# Recognition of a DUF397 protein by a helical minibinder

The target was a DUF397 domain-containing protein from Actinomycetes, possibly represented here by a single domain.

Target sequence: MATTAKYRPHARGWFTSSRSNNGNQCVEVRFDGDAVLIRDSKYRRNPANRPDEEPVITVTAREWTVFIDSLTERGPATSVLTVHTAEDGHIRLGHGATTLVYTPQEWAAFRAGAIVGEFDRIALPA

Starting minibinder, 86 residues: SSEMEEAKRQLRRSLRFVERSLKQVQQAQQQQQQQQESPEERQMRENKLRNLRNHLEQVKDVAEAIGFDEEFMRRIEKLEKALRRQ

Here is the predicted structure of the unmutated complex.
């Protein structure tokens, strides 16, 4: 047998910024082929929340790259992902009808990781 | 094509990122007394290594798909070996 389950790339698992020191309060990201998925680790902390209803933002690798470039001031300010800072300091990450809400601390760790390239994506040529 | 050239640029950038980042992890371990790592520090190091493995898997997948040169593929294999030892 030449191939086994160990050939599944770790890129299919959820990961977070190396600057996050609390796995229960972080921006979680998953790369899955051409897709990038984003979720909020806090959703799972509430046992009343249903796992099959967890909000997940999904974008393409190209859309993600535009977003990361915008977030780290290396590209245009416009992305299909919207970022708004509410009056209470919480950050609202939006895509379509889905909104994820992060504390300033969670978002700061994510930005710090993004700045040093931890969330960079490589799209396959068409 | 311009998409192919962009993919090549991203591959080179990501591989350099993995190389530099792994070196930083190894240097930090050499400079510290390793018996005093806090749970928070361990989580951060594990997150960093997970990020590096994720990047390298992306680089390898794309490089294989477009048939990148043999020297580049050897650099990927060297890093895969180094990351497995972490």
């Amino acid at each position: 047998m030449a191939t086994t389950a160990k050939y599944r790339p770790h890129a299919r698992g959820w990961f977070t910024s190396s600057r996050s020191n609390n796995g229960n309060q972080c921006v979680e990201v998953r790369f899955d082929g051409d897709a990038v998925l984003i979720r909020d680790s806090k959703y799972r902390r509430n046992p009343a929340n249903r796992p099959d209803e967890e909000p997940v933002i999904t974008v393409t690798a190209r859309e993600w790259t535009v977003f990361i470039d915008s977030l780290t001031e290396r590209g245009p300010a416009t992305s299909v992902l919207t970022v708004h800072t509410a009056e209470d300091g919480h950050i609202r990450l939006g895509h379509g009808a889905t909104t994820l809400v992060y504390t300033p601390q969670e978002w700061a760790a994510f930005r710090a990781g993004a700045i040093v390239g931890e969330f960079d994506r490589i799209a396959l040529p068409a | 094509s311009s998409e192919m050239e962009e993919a090549k640029r991203q591959l080179r950038r990501s591989l350099r990122f993995v190389e530099r980042s792994l070196k930083q992890v190894q240097q930090a371990q050499q400079q510290q007394q390793q018996q005093q790592e806090s749970p928070e520090e361990r989580q951060m190091r594990e997150n960093k290594l997970r990020n590096l493995r994720n990047h390298l898997e992306q680089v390898k997948d794309v490089a294989e798909a477009i048939g990148f040169d043999e020297e580049f593929m050897r650099r990927i294999e060297k890093l895969e070996k180094a990351l497995r030892r972490q």

The site consisted mainly of two target loops, F15 to N21 and G117 to the C-terminus. The binder's first helix lay against the C-terminal loop, while its second helix reached both. All structures and binding outcomes described here were predicted from modeled complexes, and none was measured.

## The center of the interface

The first design carried H55W. Binder H55 had hydrogen-bonded to the backbone of target G117 and rested against D120. Upon this substitution, the complex was predicted to form far less readily. No reliable binding arrangement emerged, perhaps because the large indole could not fit so close to the loop.

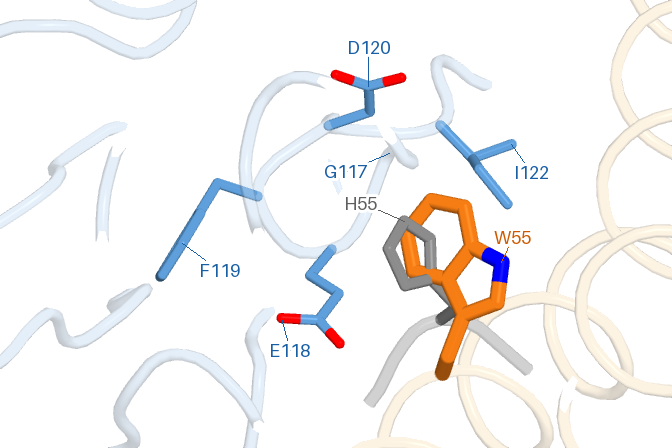
H55W is shown near target G117, E118 and D120, with the old side chain gray, the new one orange and target residues blue. Only one of the repeated predictions is pictured each time, with dashes for its possible hydrogen bonds; only those that persist from model to model count as bonds in the text.

The next design, L11Y/H55D, changed the same histidine and a leucine that lay against target I122. The pair severely compromised predicted affinity and left the binder's placement uncertain. An aspartate may have been repelled by target E118 and D120, although the bulkier tyrosine could also have been responsible.

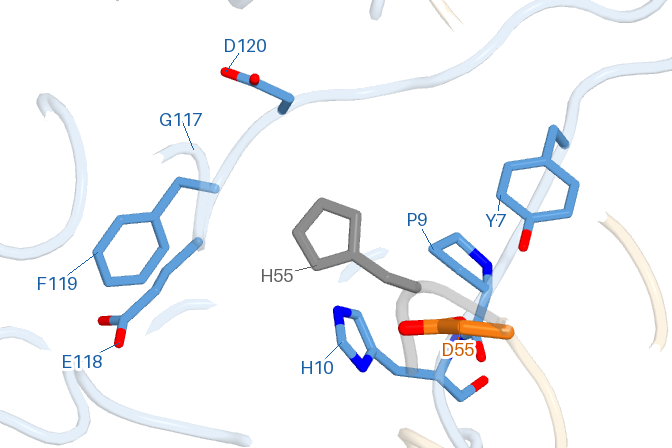
H55D is shown with target G117, E118, F119 and D120.

K48L/N54R replaced a lysine that touched target S18 and formed a salt bridge with E118, and an asparagine that rested on target F15. Under these substitutions, the modeled interface became stronger, and the design replaced the start as the running best. Binder L48 and R54 kept the contacts with S18 and F15, respectively. The bridge to E118 was lost, and binder M44 and N47 gave up some packing, but binder R13 now paired with target D120, close to the like-charged target R74. That pairing may have helped, though neither substitution could be credited alone.

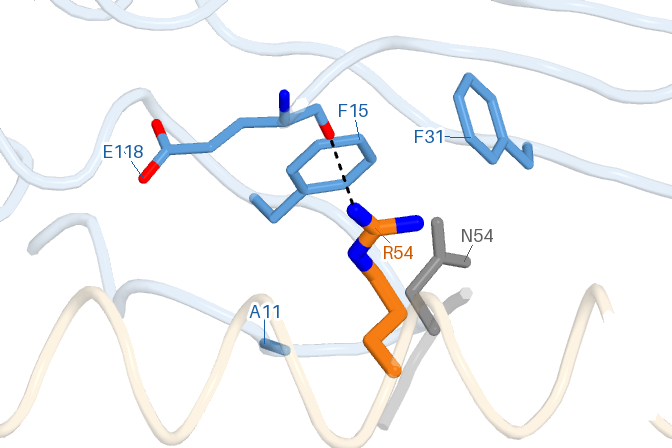
N54R is shown with target A11, F15, F31 and E118.

## Along the target's C-terminal tail

A65D altered an alanine that only grazed target L124. Introducing it lowered the binder's predicted affinity. The aspartate made the same marginal contact, probably leaving a charge beside a hydrophobic side chain with nothing to compensate it.

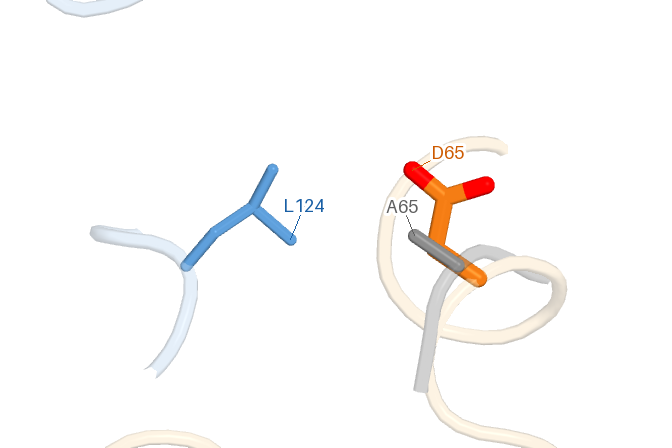
A65D is shown beside target L124.

V62S replaced a valine nestled against target I122 and L124. With serine adopted, the target was expected to be held more weakly. Binder S62 scarcely reached I122, and other links disappeared: binder E3 to target A126, binder I66 to target P125, and the hydrogen bond from binder Q58 to target R121. A small polar group apparently could not support the hydrophobic tail as valine had.

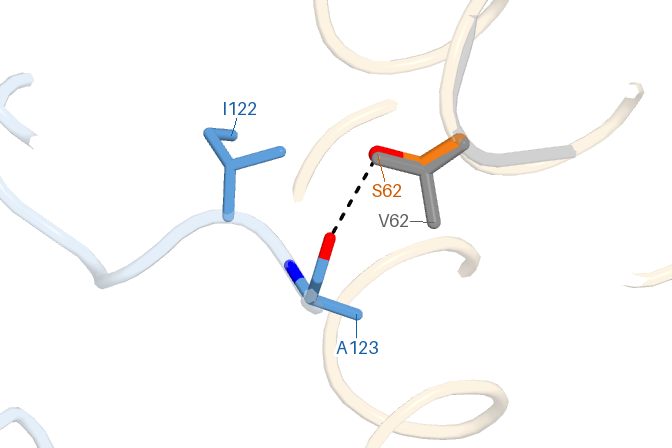
V62S is shown with target I122 and A123, with the old binder superimposed on the new pose.

E3R/M44L/N47D involved both loops. Binder E3 had contacted target P125 and the backbone of A126, binder M44 had brushed target S18 and R19, and binder N47 had leaned on S18. Once these substitutions were made, the computed interaction was greatly undermined. The complex had no dependable geometry, so its contacts could not reveal which change mattered.

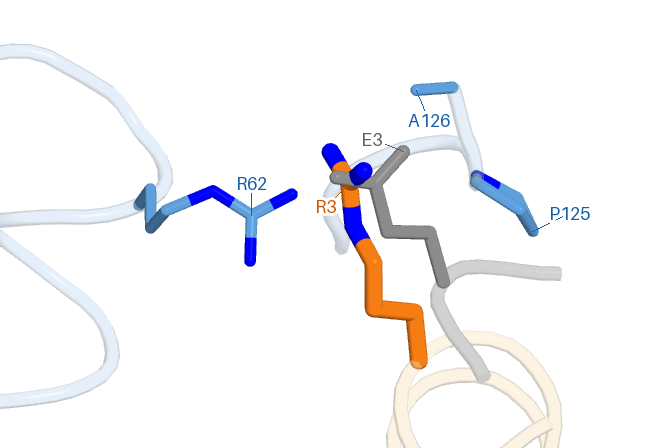
E3R is shown with target R62, P125 and A126.

## Arginines around the rim

R54E reversed the charge of the binder residue lying on target F15. Upon this change, the modeled complex formed less readily. The glutamate left F15 for a salt bridge with target R12, while binder F17 lost target G117 and binder Q58 lost its hydrogen bond to target R121. The new ion pair seemingly did not repay the contacts surrendered.

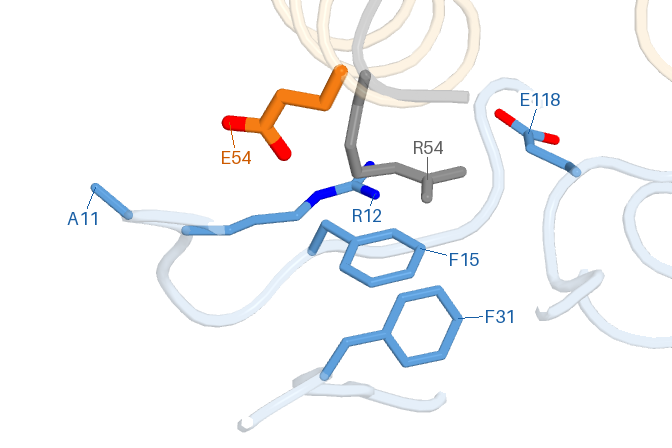
R54E is shown with target R12, F15, F31 and E118.

R13E replaced the binder arginine that paired with target D120 near R74. The substitution compromised predicted affinity. Although glutamate might have been attracted to R74, it found no lasting partner, suggesting that the bridge to D120 had been worth the nearby like charge.

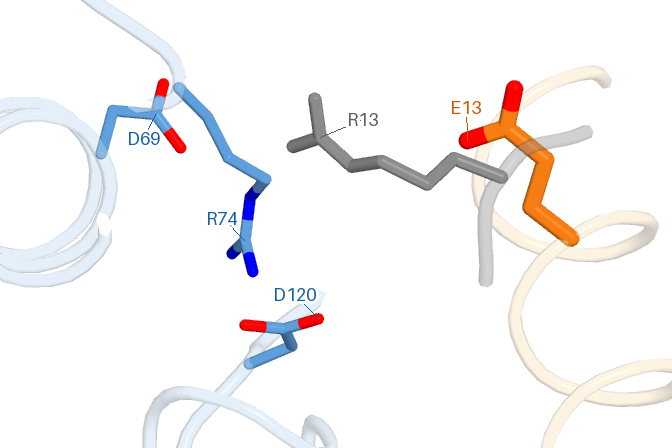
R13E is shown with target D69, R74 and D120.

R50N shortened a side chain that only skimmed target H10. Under this substitution, the predicted interface became neither appreciably stronger nor weaker, and the running best was retained. Binder N50 made no persistent contact, although its neighbor N51 gained a hydrogen bond to target E118. The arginine had probably contributed little.

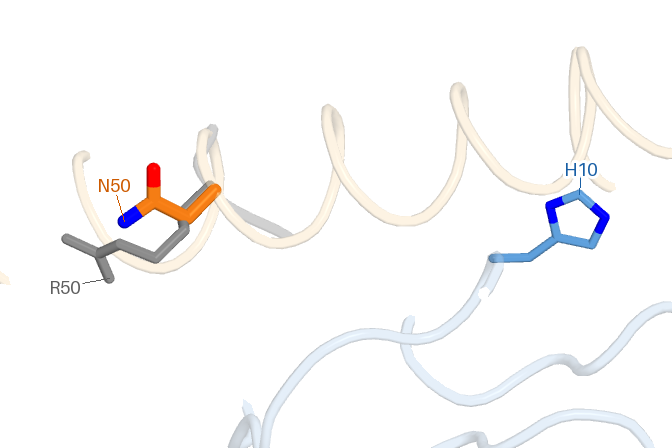
R50N is shown beside target H10.

## Across the two loops

M44Y exchanged the methionine lying loosely beside target S18 and R19. Introducing it raised predicted affinity, and it was carried forward. The tyrosine settled against both residues, its broad, rigid ring plausibly offering the loop a better surface than the flexible methionine had.

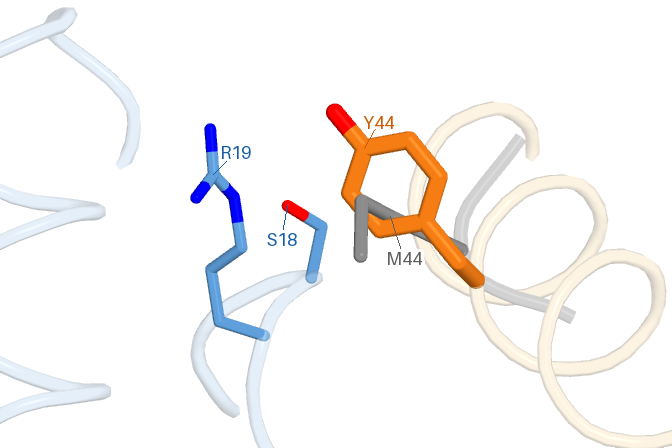
M44Y is shown with target S18 and R19.

In A7V/E41Q/H55N, the alanine had touched target P125, the glutamate had lacked a regular partner, and the histidine had rested on target D120, by then without its bond to G117. With all three adopted, the target was predicted to be held far more tightly, and this design became the running best. Binder V7 stayed on P125, and binder N55 hydrogen-bonded to the G117 backbone. Binder N47 gained hydrogen bonds to target T16 and the S17 backbone, and binder N51 closed against target E118, although binder E3 lost its bond to target A126 and binder I66 left P125. A compact, neutral amide may have let both loops seat better, and valine offered proline more nonpolar surface, but the contributions were not separated.

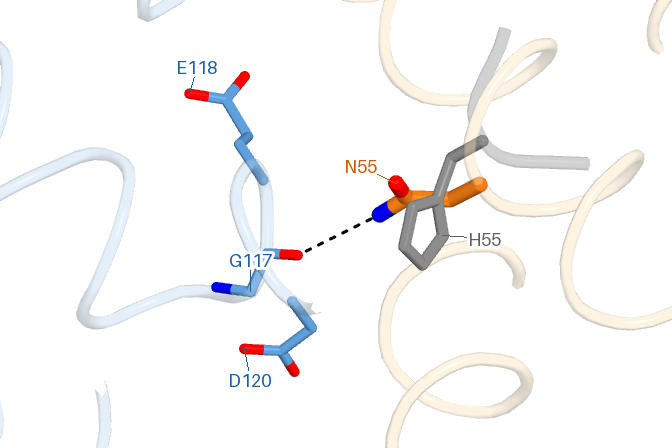
H55N is shown with target G117, E118 and D120.

R13M put an uncharged chain in place of the arginine bridging to target D120. Once it was made, the modeled interaction was severely undermined. Methionine merely brushed target R74, and binder N47 lost its bonds to target T16 and S17. As with glutamate here, the missing salt bridge was the likely cause, with effects apparently reaching the other loop.

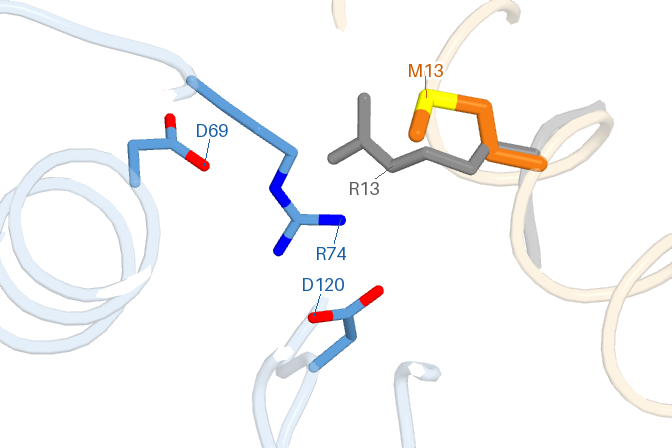
R13M is shown with target D69, R74 and D120.

S14G/L48Y/V62M changed a serine at the edge of target I122, the leucine on target S18 and the valine against target I122 and L124. Upon these substitutions, the complex was predicted to form far less readily, and the binder could not be placed with confidence. Glycine may have loosened the first helix, or either larger side chain may have crowded the target.

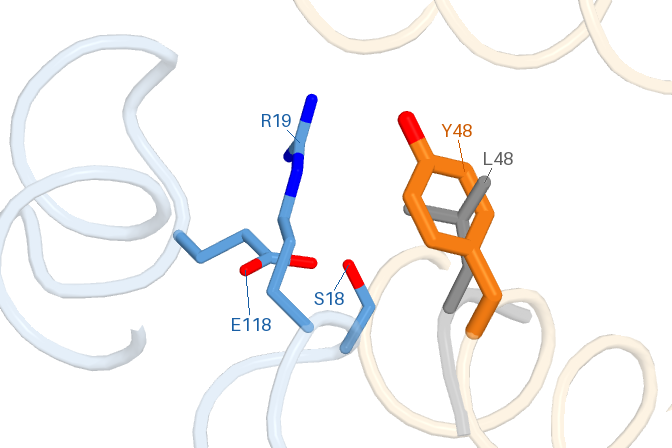
L48Y is shown with target S18, R19 and E118, with the variant superimposed on the earlier design's pose.

R13N/N51D/R54Y replaced the partner of target D120, an asparagine bonded to target E118 and the T16 backbone, and the arginine on target F15. The combination sharply compromised predicted affinity, leaving no trustworthy arrangement to inspect. Loss of the salt bridge may have sufficed, but binder D51 would also have confronted E118 with a negative charge instead of a hydrogen-bond donor.

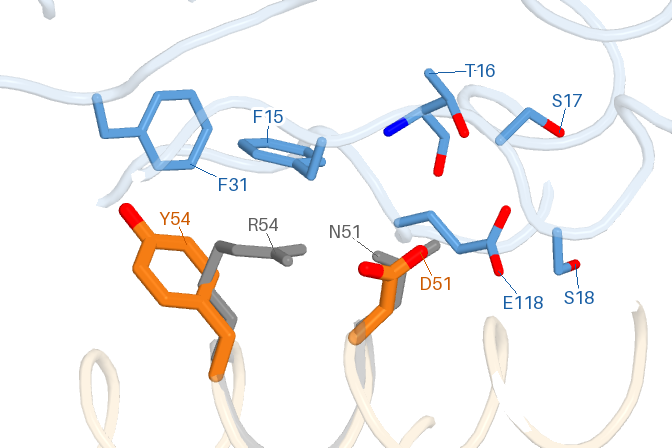
N51D and R54Y are shown with target F15, T16 and E118, with the variant overlaid on the earlier design's pose.

Q10M/N55F exchanged a glutamine lying against target I122 and the asparagine bonded to target G117. Under this pair, the computed interface became much weaker. Binder M10 still touched I122, whereas binder F55 rested on target D120 without the backbone bond. Binder N47 switched from target T16 and S17 to the S20 backbone, and binder N51 lost its bond to target E118. Together with H55W, this suggested that large aromatic groups suited position 55 poorly, although Q10M could have contributed.

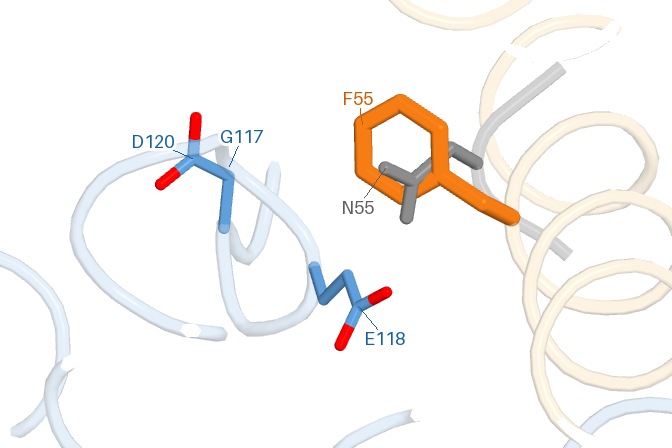
N55F is shown with target G117, E118 and D120.

R13H/R50Y/V59A altered the arginine paired with target D120, another arginine by then free of stable contacts, and a valine just reaching target I122. Introducing these substitutions lowered predicted affinity. Binder H13 only grazed target R74 and D120, and binder A59 fell out of contact, while binder Y50 lay against target H10 and F15 and bonded to the H10 backbone. Binder N55 moved its backbone bond from target G117 to E118, and binder M4 left target P125. The tyrosine's gains apparently did not offset the combined losses.

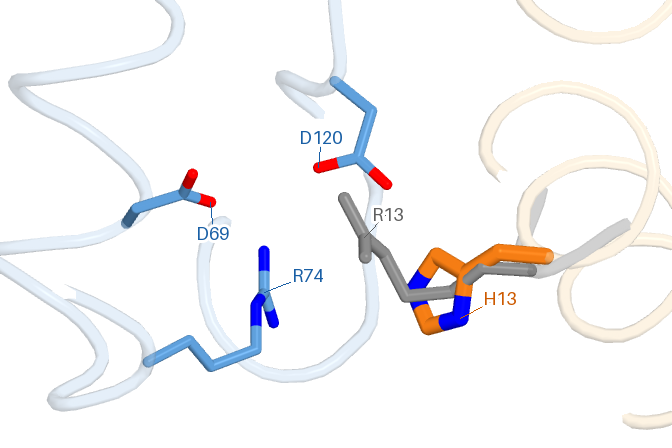
R13H is shown with target D69, R74 and D120.

## The interface as a whole

The best design overall carried A7V/E41Q/M44Y/K48L/N54R/H55N. It was predicted to bind far better than the start, with a confidently modeled interface.

Final sequence: SSEMEEVKRQLRRSLRFVERSLKQVQQAQQQQQQQQESPEQRQYRENLLRNLRRNLEQVKDVAEAIGFDEEFMRRIEKLEKALRRQ

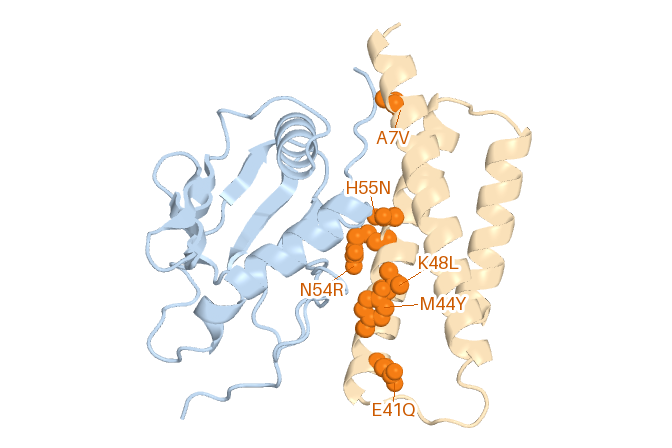
The whole final complex is shown with the target pale blue, the binder pale orange and the side chains that differ from the start as orange spheres.

The predictions favored a nonpolar surface along the target's tail, with binder M4 and V7 against P125, binder L11 and V62 against I122, and binder V62 and A65 against L124. At the center they favored neutral amides at binder positions 47, 51, 55 and 58, which hydrogen-bonded to the backbones of both target loops. Around these, they favored arginine at binder position 13 for target D120, tyrosine at 44 and leucine at 48 for target S18, and arginine at 54 for target F15. Single substitutions supported binder R13, Y44, R54, V62 and A65, while the other preferences rested on combined changes or modeled contacts alone.

The predictions argued against large aromatic groups at binder position 55, acidic residues at 54 or 65, a small polar residue at 62, and removal of the arginine at 13. They also suggested that a new contact at the rim was a poor trade when established contacts with the loops were lost.